Editing a minibinder against a UspA domain-containing protein

The target is a UspA domain-containing protein from Dehalococcoidia bacterium, and the binder is an 86-residue minibinder.
Target sequence: MRIRGRVLEQDTTKTILLPICGTEVDESAFSVAAWLAKASKSSVRALHVIEVSRDKPLDADLGEEADVGEQILEKIENLAKAEKCPIQAGIIQARSAGHAIVQEAQIRNVQTIVLGTSKIKGTAGDYFGRTVSHILRNSDCDVIIWRGGTYGQVSTERVE
Starting binder sequence, the first current lead: MENPERYLLFMARREDGKLVITIEDPGITEEEREELEEYFRRTFSDYDVEFTPKDPKSSDFEAIAKALKAFIEAFRRQLEEYEEEQ

In silico complex, binder last:
């Protein structure tokens, strides 16, 4: 179960889905999404997923985590405003971030998912981790993976 | 996170049982590329995995590729400016 976002059937603008985790890669991942959105005249859907342990109800009251998620998304919304990048944001609760992201992309008829990751290579050869691997395996749309450094945003106005 | 200047940008498209991977990393070594390709083939063994870019089949692919190239060039310029200021 997830916390419902708004009105899917009325959005005719092509959408780039950008999962946001509250990590240092978020700003550069947003930059990739914003550059793509500008080139394709699309909007960005920023999504923060709160994973709920199976030991708790899916609708558990996670108010503190939701407040943190709102702060994370507000930062991204401010970056998008400065870049004049159309954006919408949402927070959902789910058992698995990968599954939630794939489902959100399907519901919103997303063109592209942009994923930022700091992981290079895990133990036992898992290059991207469980969430990214799930999205790659199960998405019907294009997936762009950015594994960048700790640098912040790269402005779209520097290269047109 | 040993080298903050090292980065990878991939595009993956799933198409009729194929998983088509485009790698945008002009500094990738042959060894690094082979390791990454083996990872994808092993992890996605139920797909026909392709790493060679093909001509775009739609304008969407071409626009995506152009945007990614522009992002990489801007990122490099920003990195060079940072290094010169050190």
């Amino acid at each position: 179960m997830r916390i419902r976002g708004r009105v899917l059937e009325q959005d005719t603008t092509k959408t780039i889905l950008l999962p946001i985790c509250g990590t240092e890669v978020d700003e550069s991942a947003f930059s990739v999404a914003a550059w793509l959105a500008k080139a394709s005249k699309s909007s960005v859907r920023a999504l923060h997923v709160i994973e709920v342990s199976r030991d708790k109800p899916l609708d558990a009251d996670l108010g503190e985590e939701a407040d943190v998620g709102e702060q994370i998304l507000e930062k991204i919304e401010n970056l998008a405003k400065a870049e004049k990048c159309p954006i919408q944001a949402g927070i959902i609760q789910a058992r698995s971030a990968g599954h939630a992201i794939v489902q959100e992309a399907q519901i919103r008829n997303v063109q592209t998912i942009v994923l930022g990751t700091s992981k290079i290579k895990g133990t036992a050869g898992d290059y991207f981790g469980r969430t990214v691997s799930h999205i790659l395996r199960n998405s019907d749309c294009d997936v762009i993976i950015w594994r960048g450094g700790t640098y912040g945003q790269v402005s779209t106005e520097r290269v047109e | 996170m040993e080298n903050p200047e090292r980065y990878l940008l991939f595009m993956a498209r799933r198409e009729d049982g194929k998983l088509v991977i485009t790698i945008e990393d002009p500094g990738i070594t042959e060894e690094e590329r082979e390791e990454l390709e083996e990872y994808f083939r092993r992890t996605f063994s139920d797909y026909d995995v392709e790493f060679t870019p093909k001509d775009p089949k739609s304008s969407d692919f071409e626009a995506i590729a152009k945007a990614l190239k522009a992002f990489i060039e801007a990122f490099r310029r920003q990195l060079e400016e940072y290094e010169e200021e050190q």
Nothing here was measured: the structures and the effects on binding are all computed by a model.

1. Binder residue 14 sits on strand 1. What does the mutation R14K do to the starting design?
Prediction: R14K is predicted to stabilize the complex, so it becomes the current lead. R14 forms a salt bridge with target D140 and a side-chain H-bond to the backbone of S139. K14 gives up the salt bridge but reaches the backbones of L136, R137 and S139. Both side chains are positively charged, so the wider set of H-bonds may be what favors lysine. Elsewhere, binder E81 loses its salt bridge with target R158.

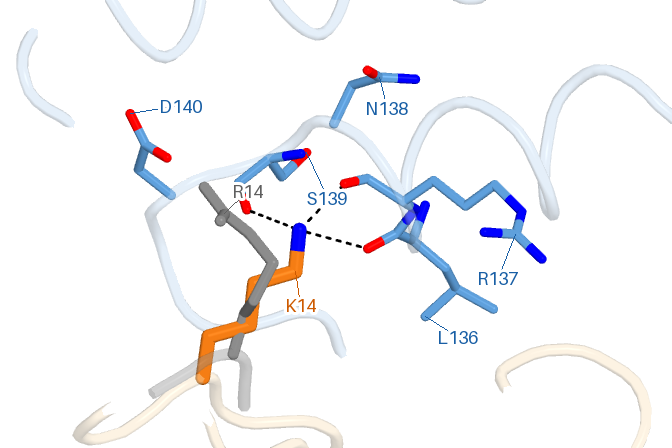
Close-up of R14K with target residues L136, R137, S139 and D140; the old side chain is gray, the new one orange and the target blue. Dashes in these pictures mark polar contacts in a single prediction; the discussion ignores those that don't recur across predictions.

2. Binder residue 47 lies in a loop and residue 65 on helix 2. How does the double mutant Y47Q/A65M compare?
Prediction: Y47Q/A65M outperforms the current lead in silico and replaces it. The contacts don't explain why. The side chain of Y47 H-bonds to the backbone of target R137, while Q47 hardly meets that residue. Position 65 has no steady target contact before or after. Binder M11 gains packing against target D142, and K14 loses its H-bond to the L136 backbone. Since the two mutations came together, neither can be credited alone.

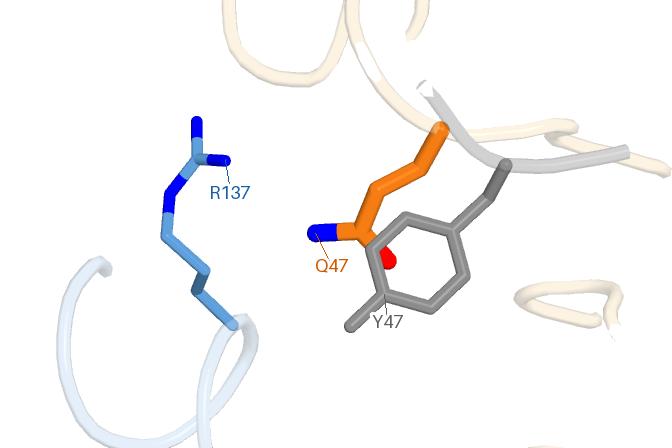
Close-up of Y47Q beside target residue R137.

3. Binder residue 10 is on strand 1. What happens when its aromatic ring is replaced, in F10I?
Prediction: F10I is computed to be neutral, and the current lead stays. F10 packs against target F128, L136 and I145; I10 keeps only F128. The backbone H-bonding with I145, a target strand residue, survives because it doesn't depend on the side chain. Isoleucine is smaller than phenylalanine but still hydrophobic, which may be why the lost packing costs so little.

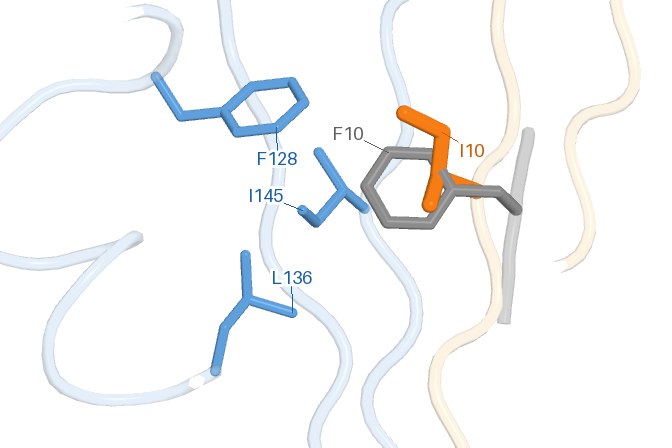
Close-up of F10I with target residues F128, L136 and I145.

4. Binder residue 8 is also on strand 1. What does the mutation L8W do?
Prediction: With L8W, predicted affinity increases, and this mutant is the new current lead. L8 packs on target F128 and R147. W8 leaves F128 but covers T117, K121, I145 and R147, and the backbone pairing with R147 is kept. Tryptophan's larger aromatic surface probably accounts for the broader contact. Nearby, binder D25 now forms a salt bridge with target K121, though binder R6 comes close to that same lysine, like charge to like. Binder Y39 trades an H-bond to S133 for one to the F128 backbone.

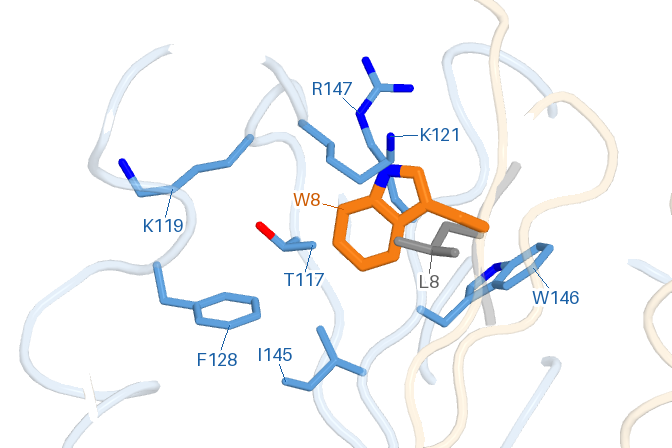
Close-up of L8W with target residues T117, K121, F128, I145 and R147.

5. Target R147 is positively charged and lies beside binder position 8. How does an acidic side chain fare there, in W8E?
Prediction: W8E is less likely to bind, by the model, so the current lead stays. E8 does form a salt bridge with R147, and the backbone pairing holds, but the packing on T117, K121 and I145 is gone. A likely reason is that one charge pair doesn't repay the loss of a large aromatic surface. The salt bridge between binder D25 and target K121 also disappears.

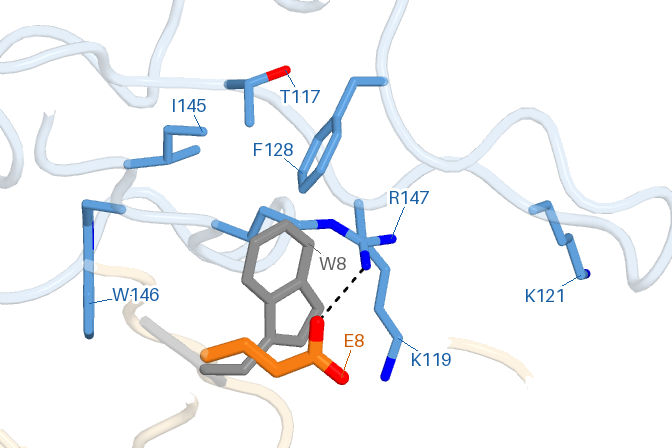
Close-up of W8E with target residues T117, K121, I145 and R147.

6. Binder residue 75 is on helix 2. What does the mutation F75L do?
Prediction: F75L is computed to be unfavorable, and the current lead is unchanged. F75 packs on target W146, G148, Y151 and V154. L75 keeps all of these except G148, and binder A70 loses its packing on target W35. Leucine is hydrophobic too, but it is smaller and has no ring, so it probably fills this aromatic-rich patch less well. A new H-bond from binder Y39 to target D126 doesn't make up the difference.

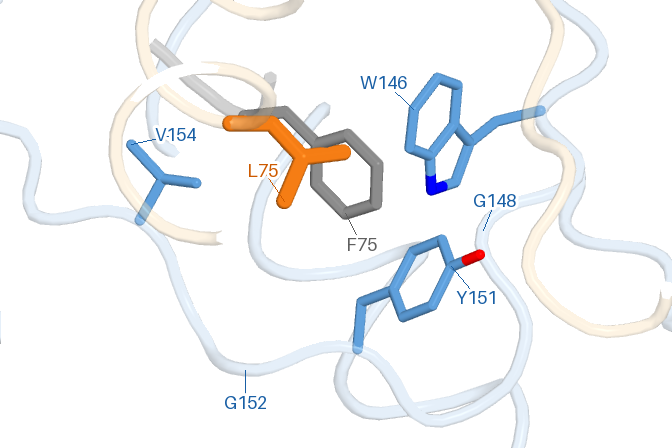
Close-up of F75L with target residues W146, G148, Y151 and V154.

7. Binder residue 11 is on strand 1, near the acidic target residue D142. What does a positive charge do here, in M11K?
Prediction: M11K is predicted to destabilize the complex by a large margin, so the current lead stays. M11 packs on target I144. K11 turns to D142 and forms a salt bridge, but the whole binding pose shifts. Two other polar contacts are lost: the K14 H-bond to the S139 backbone and the D25 salt bridge with K121. Placing a charge where a hydrophobic side chain had packed is the probable cost.

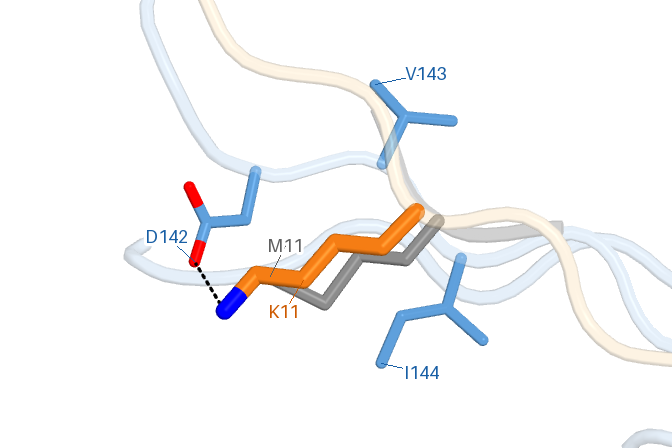
Close-up of M11K with target residues D142, V143 and I144.

8. Binder residues 68 and 70 both sit on helix 2. How does the double mutant L68V/A70V compare?
Prediction: L68V/A70V underperforms the current lead in silico and isn't carried forward. L68 packs on target I144, a contact that all but vanishes with the shorter V68. Residue 70 packs on target W35 both before and after. The lost leucine packing is a plausible cause, but the mutations weren't separated, so A70V may share the blame. New H-bonds from binder Y39 to D126 and from Q78 to the S155 backbone don't rescue the mutant.

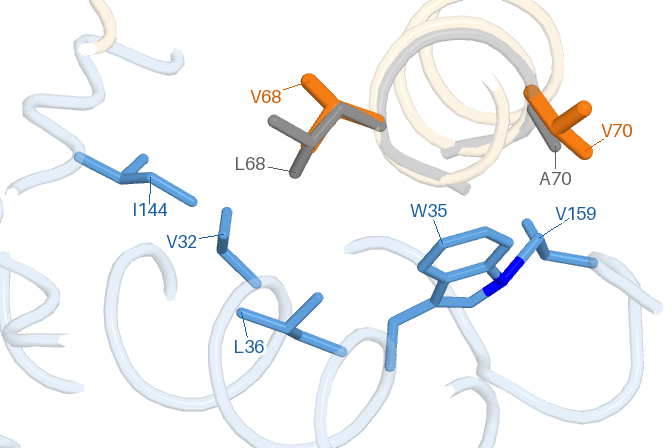
Close-up of L68V/A70V with target residues W35, L36 and I144.

9. Binder residue 13 is on strand 1 and residue 82 is near the end of helix 2. What does R13Y/Y82D do?
Prediction: For R13Y/Y82D, predicted affinity decreases, and the current lead stays. R13 forms a salt bridge with target D142; Y13 still packs there but has no positive charge to offer. Y82 packs on target Y151, whereas D82 has no steady contact. Losing a charge pair and an aromatic contact could each hurt, and this mutant can't say which matters more. The salt bridge between binder D25 and target K121 is lost as well.

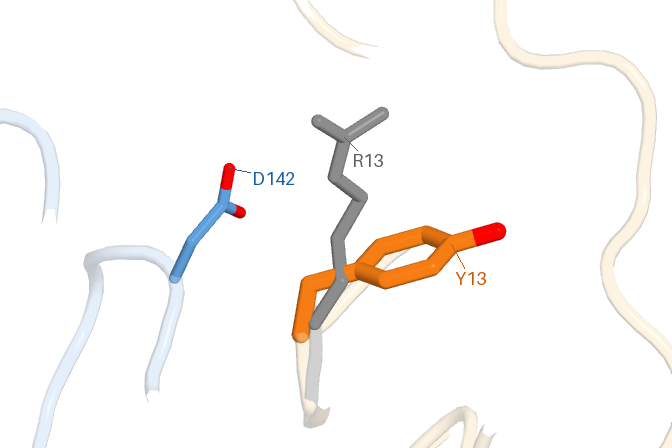
Close-up of R13Y beside target residue D142.

10. Binder residue 28 is in a loop and residue 77 on helix 2. What does the double mutant I28E/R77K do?
Prediction: I28E/R77K is computed to make no real difference, so the current lead remains. I28 hardly meets target K121, while E28 forms a salt bridge with it. R77 sits close to target R158, like charge to like, and K77 mostly avoids that clash. Both changes look helpful on paper, yet binder Y39 loses its H-bond to the F128 backbone. One possible reason for the flat result is that D25 already offers K121 a negative partner.

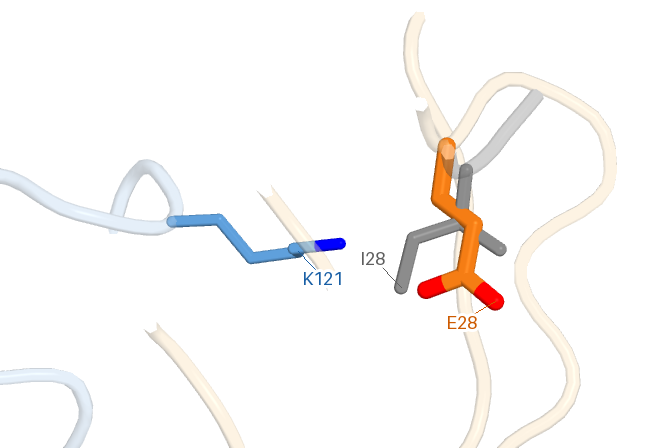
Close-up of I28E beside target residue K121.

11. Binder residue 9 is on strand 1 and residue 19 on strand 2. What happens with tyrosine at both, in L9Y/L19Y?
Prediction: L9Y/L19Y is far less likely to bind, by the model, and the current lead stays. The direct contacts explain little: residue 9 packs on target I144 and W146 either way, and residue 19 stays at the edge of the interface near L136. Elsewhere, K14 loses its H-bond to the R137 backbone, and Y39 loses those to the backbones of Y127 and F128. Tyrosine is bulkier and more polar than leucine, so it may fit poorly, but the two positions weren't tested apart.

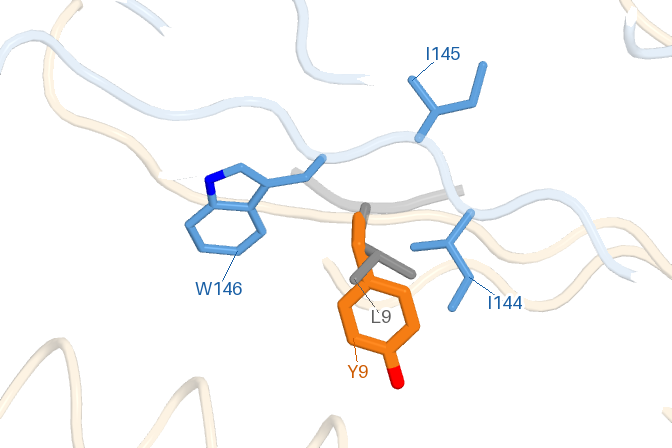
Close-up of L9Y with target residues I144, I145 and W146.

12. Binder residue 25 is in a loop. What does the mutation D25V do?
Prediction: D25V underperforms in silico, leaving the current lead in place. D25 forms a salt bridge with target K121, and V25 makes no steady contact. Valine can't pair with a lysine's charge, which is the likeliest cause. The R6 backbone H-bond to R147 and the W8 packing on T117 also go. New packing by binder Y7 on Y151, F10 on I145 and E35 on Y127 doesn't compensate.

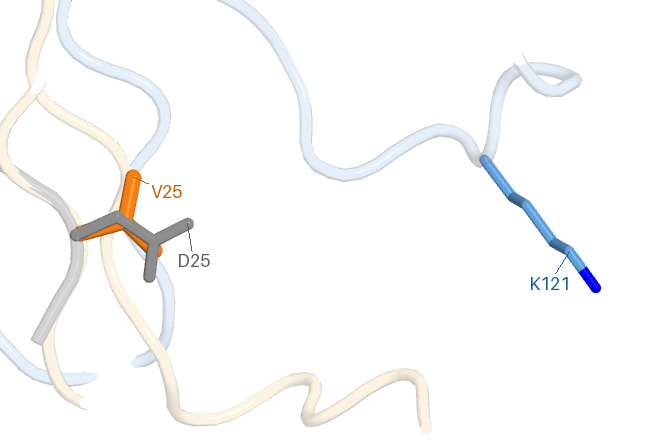
Close-up of D25V beside target residue K121.

13. Binder residue 78 is on helix 2, facing a target loop. How does a hydrophobic side chain do here, in Q78L?
Prediction: Q78L is predicted to destabilize the complex, so the current lead stays. Q78 packs on target V154, but L78 has no steady contact, and binder A70 loses its packing on W35. Leucine is more hydrophobic, yet it can't H-bond as glutamine can, which may matter beside the exposed backbone of a loop.

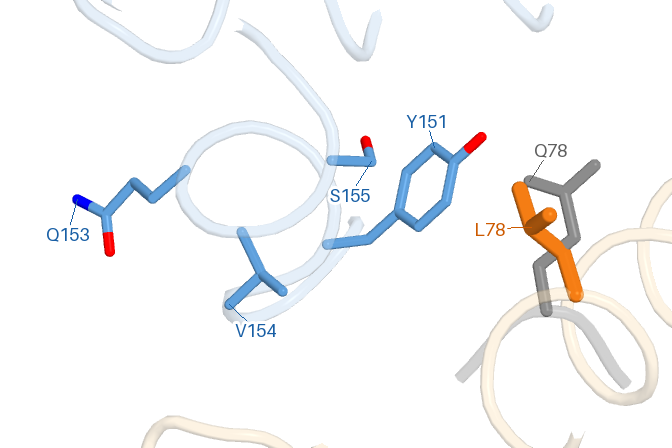
Close-up of Q78L with target residues Y151, V154 and S155.

14. Binder residue 12 is a small residue on strand 1. What does the larger side chain of A12L do?
Prediction: A12L is computed to be strongly unfavorable, and the current lead is kept. A12 meets the target through backbone H-bonds with V143. L12 keeps these and adds packing on L136, but the pose shifts. W8 then loses I145, and L9 loses I144. The extra bulk probably doesn't fit between the paired strands without pushing them out of place.

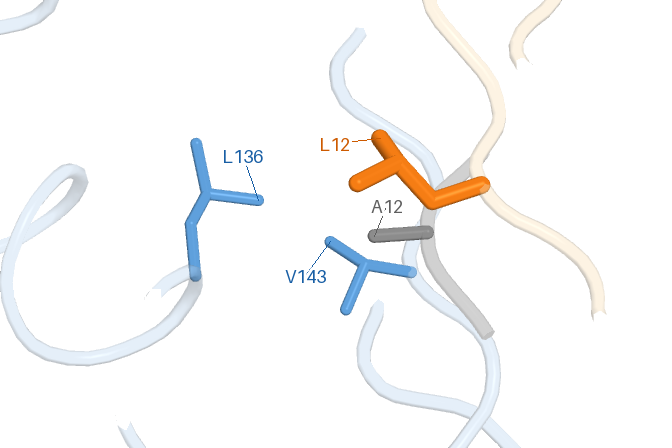
Close-up of A12L with target residues L136 and V143.

15. Back at binder residue 11 on strand 1, what does the mutation M11L do?
Prediction: M11L is predicted to stabilize the complex and becomes the current lead. M11 packs on target I144, while L11 packs on D142 instead. That swap alone doesn't explain the gain, though leucine does keep the position hydrophobic and uncharged, unlike lysine. Binder Q78 also gains an H-bond to the S155 backbone.

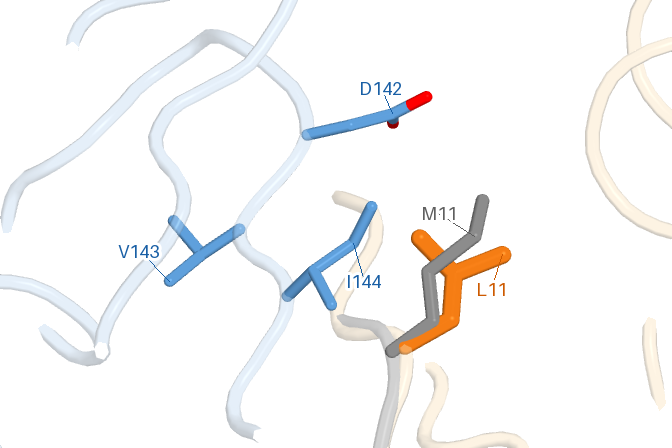
Close-up of M11L with target residues D142, V143 and I144.

The M11L mutant is the best design overall, and it is predicted to bind far better than the start. It carries R14K/Y47Q/A65M/L8W/M11L.
Final binder sequence: MENPERYWLFLARKEDGKLVITIEDPGITEEEREELEEYFRRTFSDQDVEFTPKDPKSSDFEAIMKALKAFIEAFRRQLEEYEEEQ

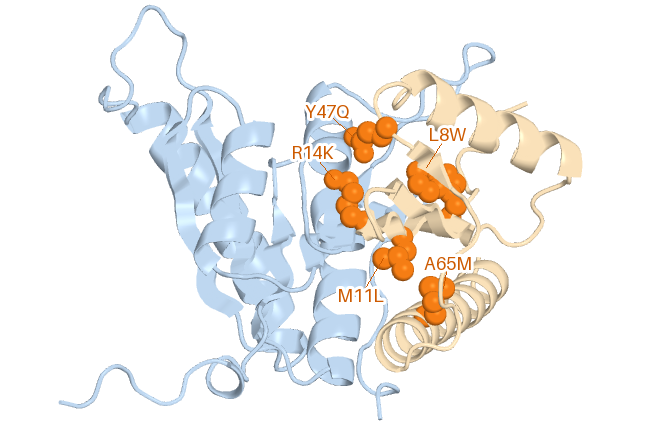
The whole final complex, with the target pale blue, the binder pale orange and the side chains that differ from the start shown as orange spheres.

What does this target want from a binder? The predictions favor a strand that pairs, backbone to backbone, with target V143, I145 and R147 through binder residues 12, 10 and 8. Along that strand, position 8 does best with a broad aromatic: tryptophan beats both leucine and glutamate. Position 10 needs a hydrophobic side chain, with phenylalanine and isoleucine about equal. Position 11 favors leucine over methionine and strongly disfavors lysine, despite D142 nearby. Position 12 should stay small. Lysine is preferred to arginine at 14. Leucine at 9 and arginine at 13 look worth keeping, but each was tested only alongside another mutation.

On helix 2, phenylalanine at 75 is favored over leucine against W146, G148, Y151 and V154, and glutamine at 78 is favored over leucine. F71, never varied, packs into the same hydrophobic region. Keeping L68, A70 and Y82 is the cautious choice, since their mutations came in pairs. Target K121 favors an acidic partner: D25 serves in some models and E35 in the final one, while adding E28, together with R77K, brings no gain.

What to avoid, by these predictions, is a charge in place of hydrophobic packing, extra bulk where strands pair, and the loss of an existing charge pair. A new salt bridge alone is weak evidence of improvement: W8E and M11K each gain one and still fare worse.